# Shaping a nanobody against a Kaistella carnis thioredoxin-like protein

The surface this nanobody covers combines one face of a helix with neighbouring strands and loops, where hydrophobic side chains lie among polar and charged ones. It belongs to a thioredoxin-like fold domain-containing protein from Kaistella carnis, and the sequence shown may be a single domain of it.

Target sequence: MSCKIILKNAAISALIFGSSWCSACPEELLQISGLYSKWKEQGVEVVFVSLDTDAEVFKNFVERFPFVSISDYKKWESSAVKNYHIFETPTIFFAG

Starting nanobody: EVQLVESGGGLVQAGGSLRLSCVASGITGPSILLAWYRQPPGNERDWVATILFRSPRYADSVKGRFTVSRDNAKNTLYLQMNSLEPEDTATYYCWDADYNIWGQGTLVTVSS

This is the structural model for those sequences.
Amino acid sequence: MSCKIILKNAAISALIFGSSWCSACPEELLQISGLYSKWKEQGVEVVFVSLDTDAEVFKNFVERFPFVSISDYKKWESSAVKNYHIFETPTIFFAG
Amino acid sequence: EVQLVESGGGLVQAGGSLRLSCVASGITGPSILLAWYRQPPGNERDWVATILFRSPRYADSVKGRFTVSRDNAKNTLYLQMNSLEPEDTATYYCWDADYNIWGQGTLVTVSS
Repeated sequence: MSCKIILKNAAISALIFGSSWCSACPEELLQISGLYSKWKEQGVEVVFVSLDTDAEVFKNFVERFPFVSISDYKKWESSAVKNYHIFETPTIFFAG
Repeated sequence: EVQLVESGGGLVQAGGSLRLSCVASGITGPSILLAWYRQPPGNERDWVATILFRSPRYADSVKGRFTVSRDNAKNTLYLQMNSLEPEDTATYYCWDADYNIWGQGTLVTVSS
């Protein structure tokens, strides 16, 4: 299962939905981690929204990432998943 | 030294199509986050489209008419522009967020 990437608007947010069990997520999140400081300096914010349901698994998975990571441990029932109508992948960047 | 060079701009009649290219040189691997912006005459630079890995996103004004894509083997970002309108007249710039660099721009003029 590939991660889904959602950007809310031209004001520079990337919401990345995934999990520790997503086959592509570890590699993609690590690549983003290496670039995050450059992106953040240019006004790109990243928030990882995890579908993990186990708090210890979640904590261990995300502790290596420099961006905000959140989970309410409800998987597909997550309010973030429902509120953003997840499974669209917008990418929106604001130029300075 | 990392550089971006846009090409493919020109004069086209309304309803026509153009394909813009942005070639990156001096990079050590494909950039993750790339975008197209445009600056209409006398106006500020506006976001057009972004691609993050394989995930494209578009400004509402171009959805359904423009397609962003990339060829990582050629380090090239593309913008396919269909059903062009006079309001699309602008200088189009590519932006590589990974290196925080811009190209020089390519002018697109759409005549009515």

None of these binders has been made or assayed, so every structure and outcome is a prediction. Numbering runs sequentially along each chain rather than by an antibody scheme. All substitutions are in the nanobody, whose binding loops are CDR1, CDR2 and CDR3. Each design is built from the running best and compared with it, beginning with the starting nanobody.

## Design 1

What does N100->A, which trims a CDR3 amide to a methyl group, do to the interface?

The modelled interface improves greatly, and this design becomes the running best. N100 hydrogen-bonds to target Q42, whereas A100 rests against target K38 and Q42. Meanwhile, binder W95 and the backbone of A97 gain hydrogen bonds to Q42. The smaller side chain probably lets that glutamine reach better partners.

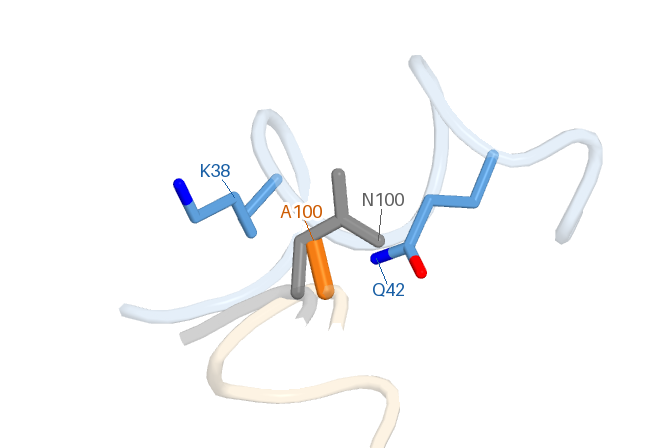
N100->A beside target K38 and Q42, with the old side chain in gray, the new one in orange and target residues in blue. The close-ups each come from a single predicted structure, whose polar contacts are dashed; the text goes by what most predictions agree on, which may be fewer bonds.

## Design 2

How does the binder fare with I32->L in CDR1, R57->D in CDR2 and A100->D in CDR3?

Predicted affinity decreases, so design 1 stays. The pose shifts, and binder L32 adds target I32 to its neighbours. Position 57 moves its hydrogen bond from the backbone of target I92 to that of F94. D100 bonds to target Q42 but leaves K38, and binder W95 loses its bond to Q42. This recalls the original asparagine and suggests competition for Q42, though no substitution is isolated.

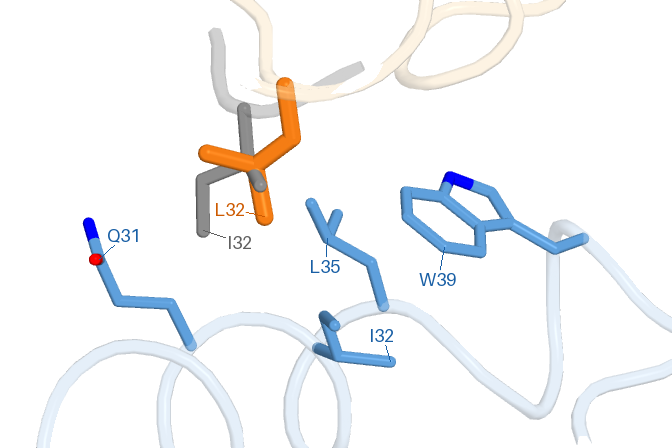
Binder I32->L among target Q31, I32, L35 and W39.

## Design 3

What happens when I32->V in CDR1 accompanies T50->A and R57->E in CDR2?

The result is a better predicted binder, and all three are carried forward. V32 keeps target L35 and W39 but lets go of Q31. A50 meets target F94, where threonine has no lasting partner. E57 gives up arginine's hydrogen bond to the target I92 backbone and lies against F93 and F94. Closer packing around F94 may explain the gain, but the credit belongs to the group.

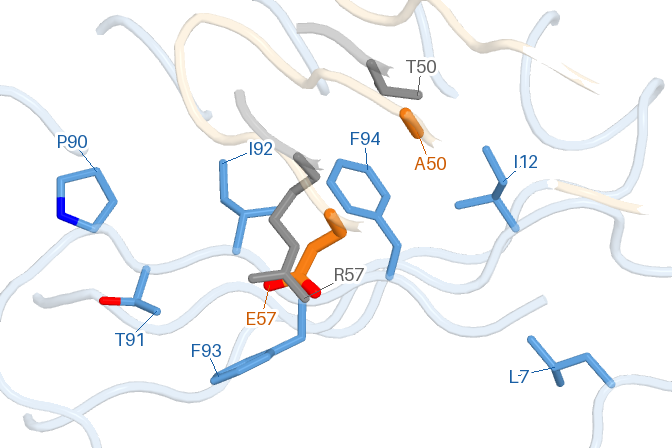
R57->E and T50->A near target I12, I92, F93 and F94.

## Design 4

Does F53->L, exchanging a ring for a branched chain in CDR2, make a difference?

Predicted affinity is about the same, and design 3 remains the running best. F53 touches target E28, Q31 and I32, while L53 reaches only E28, and binder V32 picks up Q31. The aromatic ring appears dispensable here.

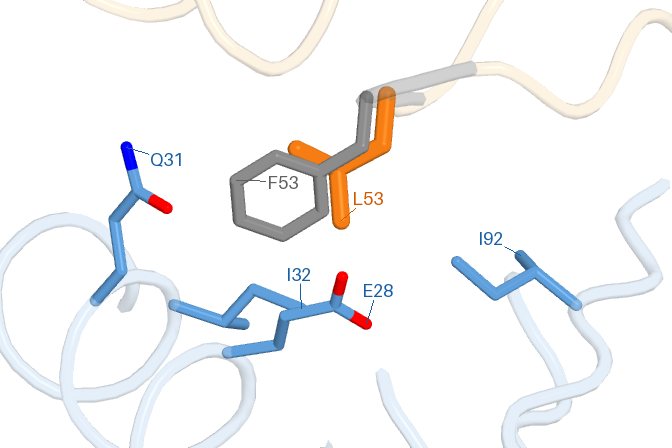
F53->L beside target E28, Q31, I32 and I92.

## Design 5

What follows from L52->E and S55->R in CDR2, together with I101->L in CDR3?

The modelled interaction gets much weaker, and all three are dropped. The variant cannot be placed reliably, so its contacts are unknown. In the running best, L52 nestles among target W39, I92 and F94, S55 touches I92, and I101 has no steady partner. Burying a carboxylate among hydrophobic groups is costly, which makes E52 a plausible but unproven cause.

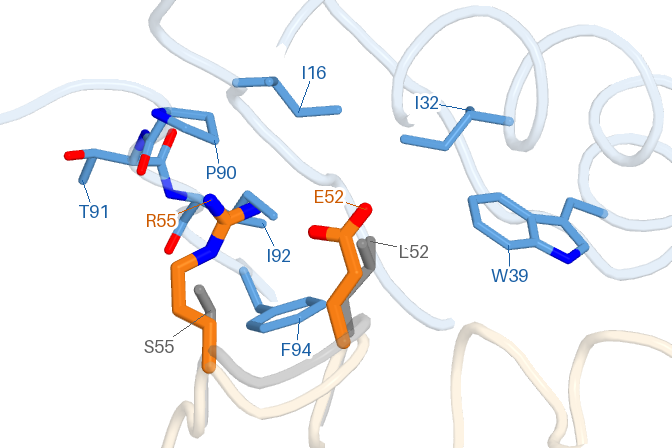
L52->E and S55->R laid onto the earlier design's pose, near target W39, I92 and F94.

## Design 6

How does CDR2 respond to F53->L, S55->Y and P56->H together?

This design is expected to be a stronger binder and takes over as the running best. Where serine touches only target I92, Y55 spreads over T91, I92 and F94 and hydrogen-bonds to the P90 backbone. L53 contacts target E28 and I32, while H56, like proline, only grazes F94. In the binder's framework, E44 gains a salt bridge to target K8, and W47 meets target A95 and G96, although L33 in CDR1 loses F94. Since F53->L alone changes little, tyrosine is the likeliest contributor, but histidine may share the credit.

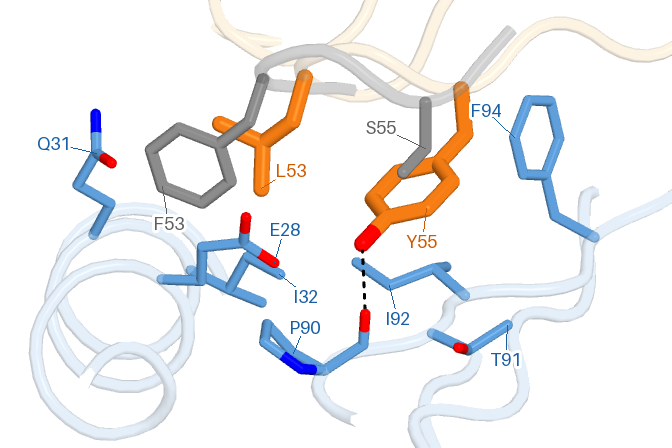
S55->Y and F53->L with target E28, I32, P90, T91, I92 and F94.

## Design 7

Where do L33->P in CDR1 and Y55->F and H56->F in CDR2 lead?

The modelled interface deteriorates sharply, so design 6 is kept. No dependable binding arrangement emerges. Before the change, L33 sits against target W39 and V44, and H56 makes little contact. Proline could distort CDR1, and F55 lacks the hydroxyl with which tyrosine can bond to the target P90 backbone. Either might matter.

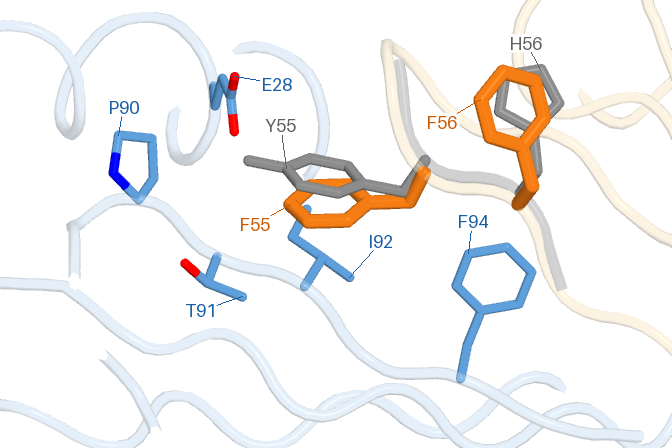
Y55->F and H56->F overlaid on the earlier design's pose, near target P90, T91, I92 and F94.

## Design 8

What is the effect of L52->M in CDR2 with A97->T and D98->S in CDR3?

Predicted affinity falls steeply, and the running best is unchanged. The variant's position is uncertain, leaving only the old contacts as clues. L52 and A97 both touch target W39, and D98 hydrogen-bonds to it while leaning on L35. All three substitutions therefore alter the surroundings of one tryptophan. Serine may be too short for the bond, or threonine and methionine may fit poorly.

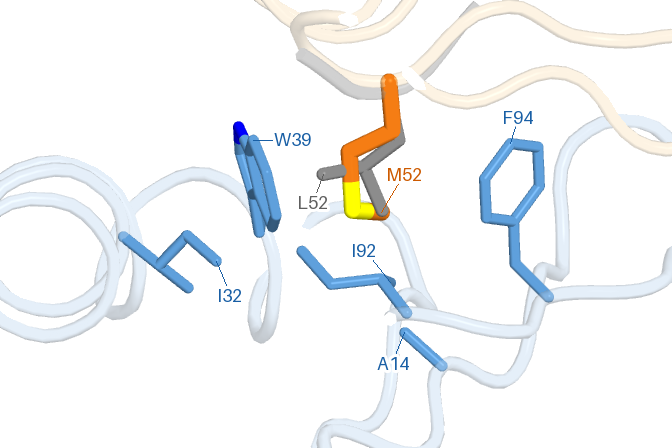
L52->M among target A14, I32, W39, I92 and F94.

## Design 9

And if CDR2 takes L52->I and Y55->E while CDR3 takes A97->I?

This is a far poorer predicted binder, with no trustworthy placement, and it is set aside. Isoleucine branches close to the backbone and could crowd target W39 from either position. Glutamate also replaces the ring covering target I92 and F94 with a charge. These possible costs cannot be separated.

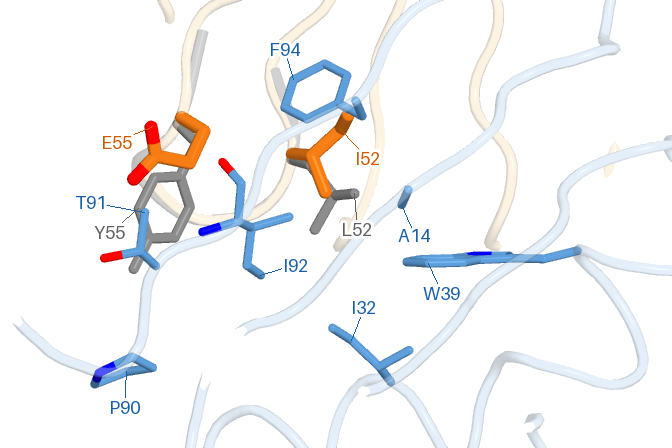
Y55->E and L52->I laid onto the earlier design's pose, beside target W39, P90, I92 and F94.

## Design 10

What comes of L53->F and E57->D in CDR2, combined with A100->N in CDR3?

The modelled interaction becomes far weaker, and design 6 holds. F53 trades target E28 for Q31, D57 adds a hydrogen bond to the target F94 backbone, and N100 bonds to Q42 but leaves K38. Some contacts appear elsewhere, yet binder V32 loses target L35 and W39, and the salt bridge to target K8 breaks. As in design 2, D57 and a polar residue at 100 accompany a decline, so new hydrogen bonds need not mean a better interface.

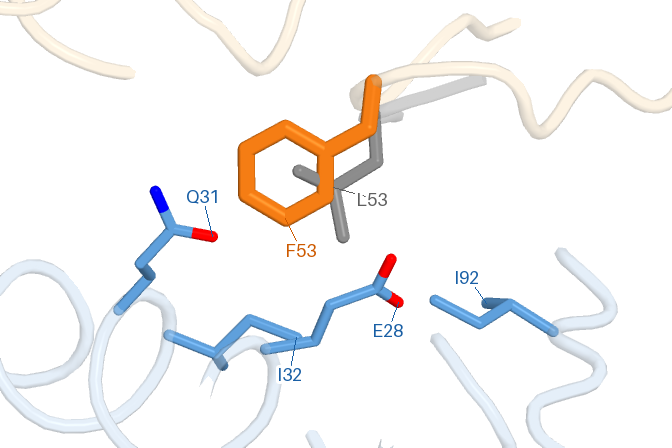
L53->F next to target E28, Q31, I32 and I92.

## Design 11

How do A50->G, L53->P and E57->Y, all in CDR2, play out?

A much weaker binder is expected, and none is kept. Originally A50 and E57 both touch target F94, and L53 meets target E28 and I32. The variant has no reliable pose to compare. Glycine loosens a backbone and proline restricts it, so the loop may change shape, while tyrosine could crowd F94.

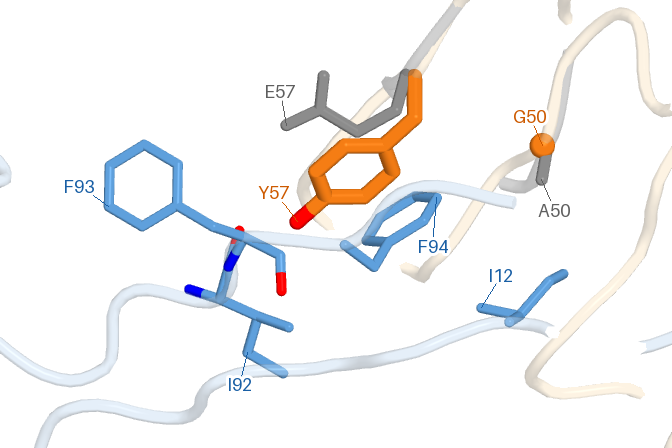
E57->Y and A50->G superimposed on the earlier design's pose, with target I12, I92, F93 and F94.

## Design 12

What if V32->I in CDR1 and A50->T and Y55->S in CDR2 restore three starting residues?

The modelled interface deteriorates, leaving design 6 in place. Binder I32 adds target Q31, but T50 leaves F94 and merely brushes I12. S55 holds none of tyrosine's contacts, and binder R54 also loses its hydrogen bond to the target P90 backbone. Thinner coverage of the target from P90 to F94 is a likely explanation.

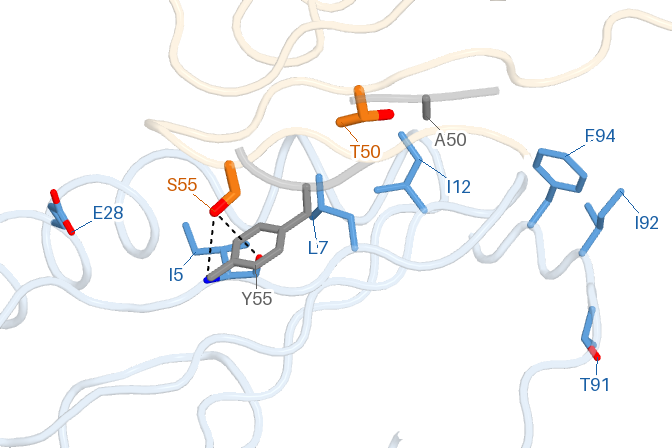
Y55->S and A50->T near target I12, T91, I92 and F94.

## Design 13

What does a single substitution in CDR3, A97->E, bring?

Predicted affinity decreases greatly, so alanine stays. A97 lies against target W39 while its backbone hydrogen-bonds to Q42, and the glutamate variant finds no convincing pose. Here the loss traces to one substitution. The site probably has too little room, or too little water, for a long charged side chain.

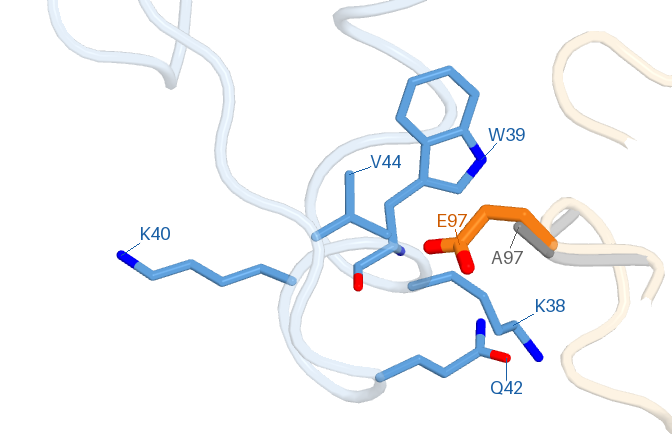
A97->E laid onto the earlier design's pose, near target K38, W39, Q42 and V44.

## Design 14

How much does V32->I in CDR1 matter on its own?

The modelled interaction is essentially unchanged, and the running best keeps valine. Isoleucine retains target L35 and W39 and adds target Q31 and I32, while binder E44 loses its salt bridge to K8. Either side chain seems acceptable, which points to positions 50 and 55 as the likelier source of the decline in design 12.

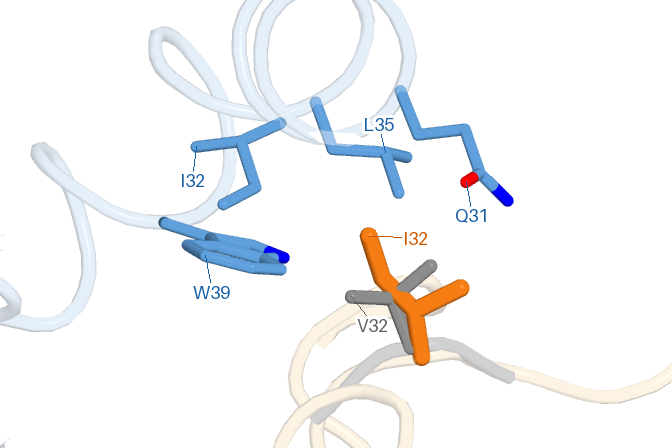
Binder V32->I against target Q31, I32, L35 and W39.

## Design 15

What results from R54->Y and Y55->W in CDR2, plus Y99->A in CDR3?

The design is a much poorer predicted binder and is not retained. R54 forms a salt bridge with target E28 and a hydrogen bond to the P90 backbone, whereas Y54 has no stable contact. W55 still covers target I92 and F94 but loses tyrosine's bond to P90. Position 99 only skims target K38 either way. Losing the polar anchors probably matters most, though the K8 salt bridge and binder A100's contact with Q42 also disappear.

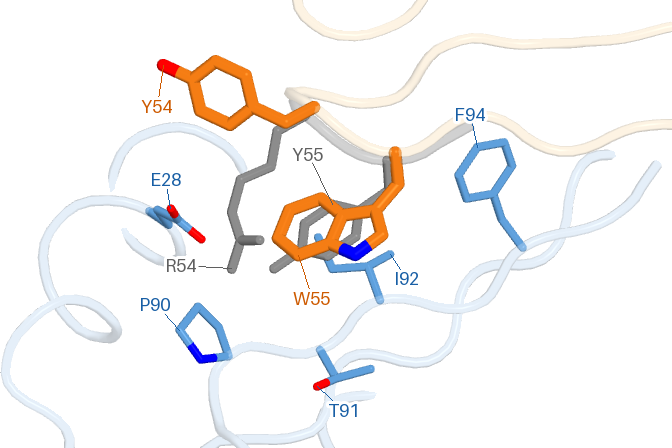
Y55->W and R54->Y beside target E28, P90, T91, I92 and F94.

## Design 16

How does L33->F in CDR1 combine with L53->W and Y55->G in CDR2?

The modelled interface deteriorates severely, and the substitutions are discarded. With no credible pose, the reasons are conjecture. Larger rings may not fit where L33 meets target W39 and V44, or where L53 meets target E28 and I32. Glycine also removes the whole side chain covering target T91, I92 and F94.

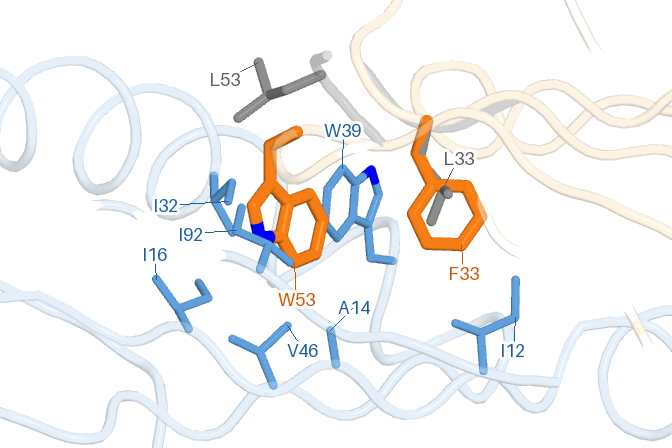
L53->W and L33->F overlaid on the earlier design's pose, near target I32, W39 and I92.

## What this target wants from a binder

Design 6 is the best overall and a far better predicted binder than the start. It carries I32->V, T50->A, F53->L, S55->Y, P56->H, R57->E and N100->A.

Final nanobody: EVQLVESGGGLVQAGGSLRLSCVASGITGPSVLLAWYRQPPGNERDWVAAILLRYHEYADSVKGRFTVSRDNAKNTLYLQMNSLEPEDTATYYCWDADYAIWGQGTLVTVSS

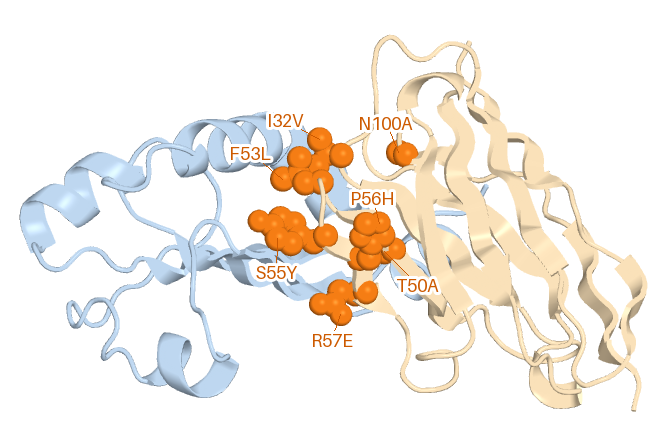
The final complex, with the target in pale blue, the binder in pale orange and side chains that differ from the start as orange spheres.

The predictions favor hydrophobic cover for target W39, I92 and F94. Binder V32, L33, L52 and A97 surround W39, while A50, L52, Y55 and E57 meet F94. Polar anchors complete the interface: binder R54 pairs with target E28, R54 and Y55 bond to the P90 backbone, D98 bonds to W39, and W95 and the A97 backbone bond to Q42.

The clearest preferences, each shown by a single substitution, are alanine over asparagine at binder position 100 and alanine over glutamate at 97. Position 32 accepts valine or isoleucine, and 53 accepts leucine or phenylalanine. Support for leucine at 33 and 52, arginine at 54 and tyrosine at 55 is less certain, because it comes from grouped substitutions.

With the same caution, the predictions disfavor charges at 52 and 55, proline at 33 or 53, glycine at 50 or 55, larger side chains at 97, and polar ones at 100 that may compete for target Q42.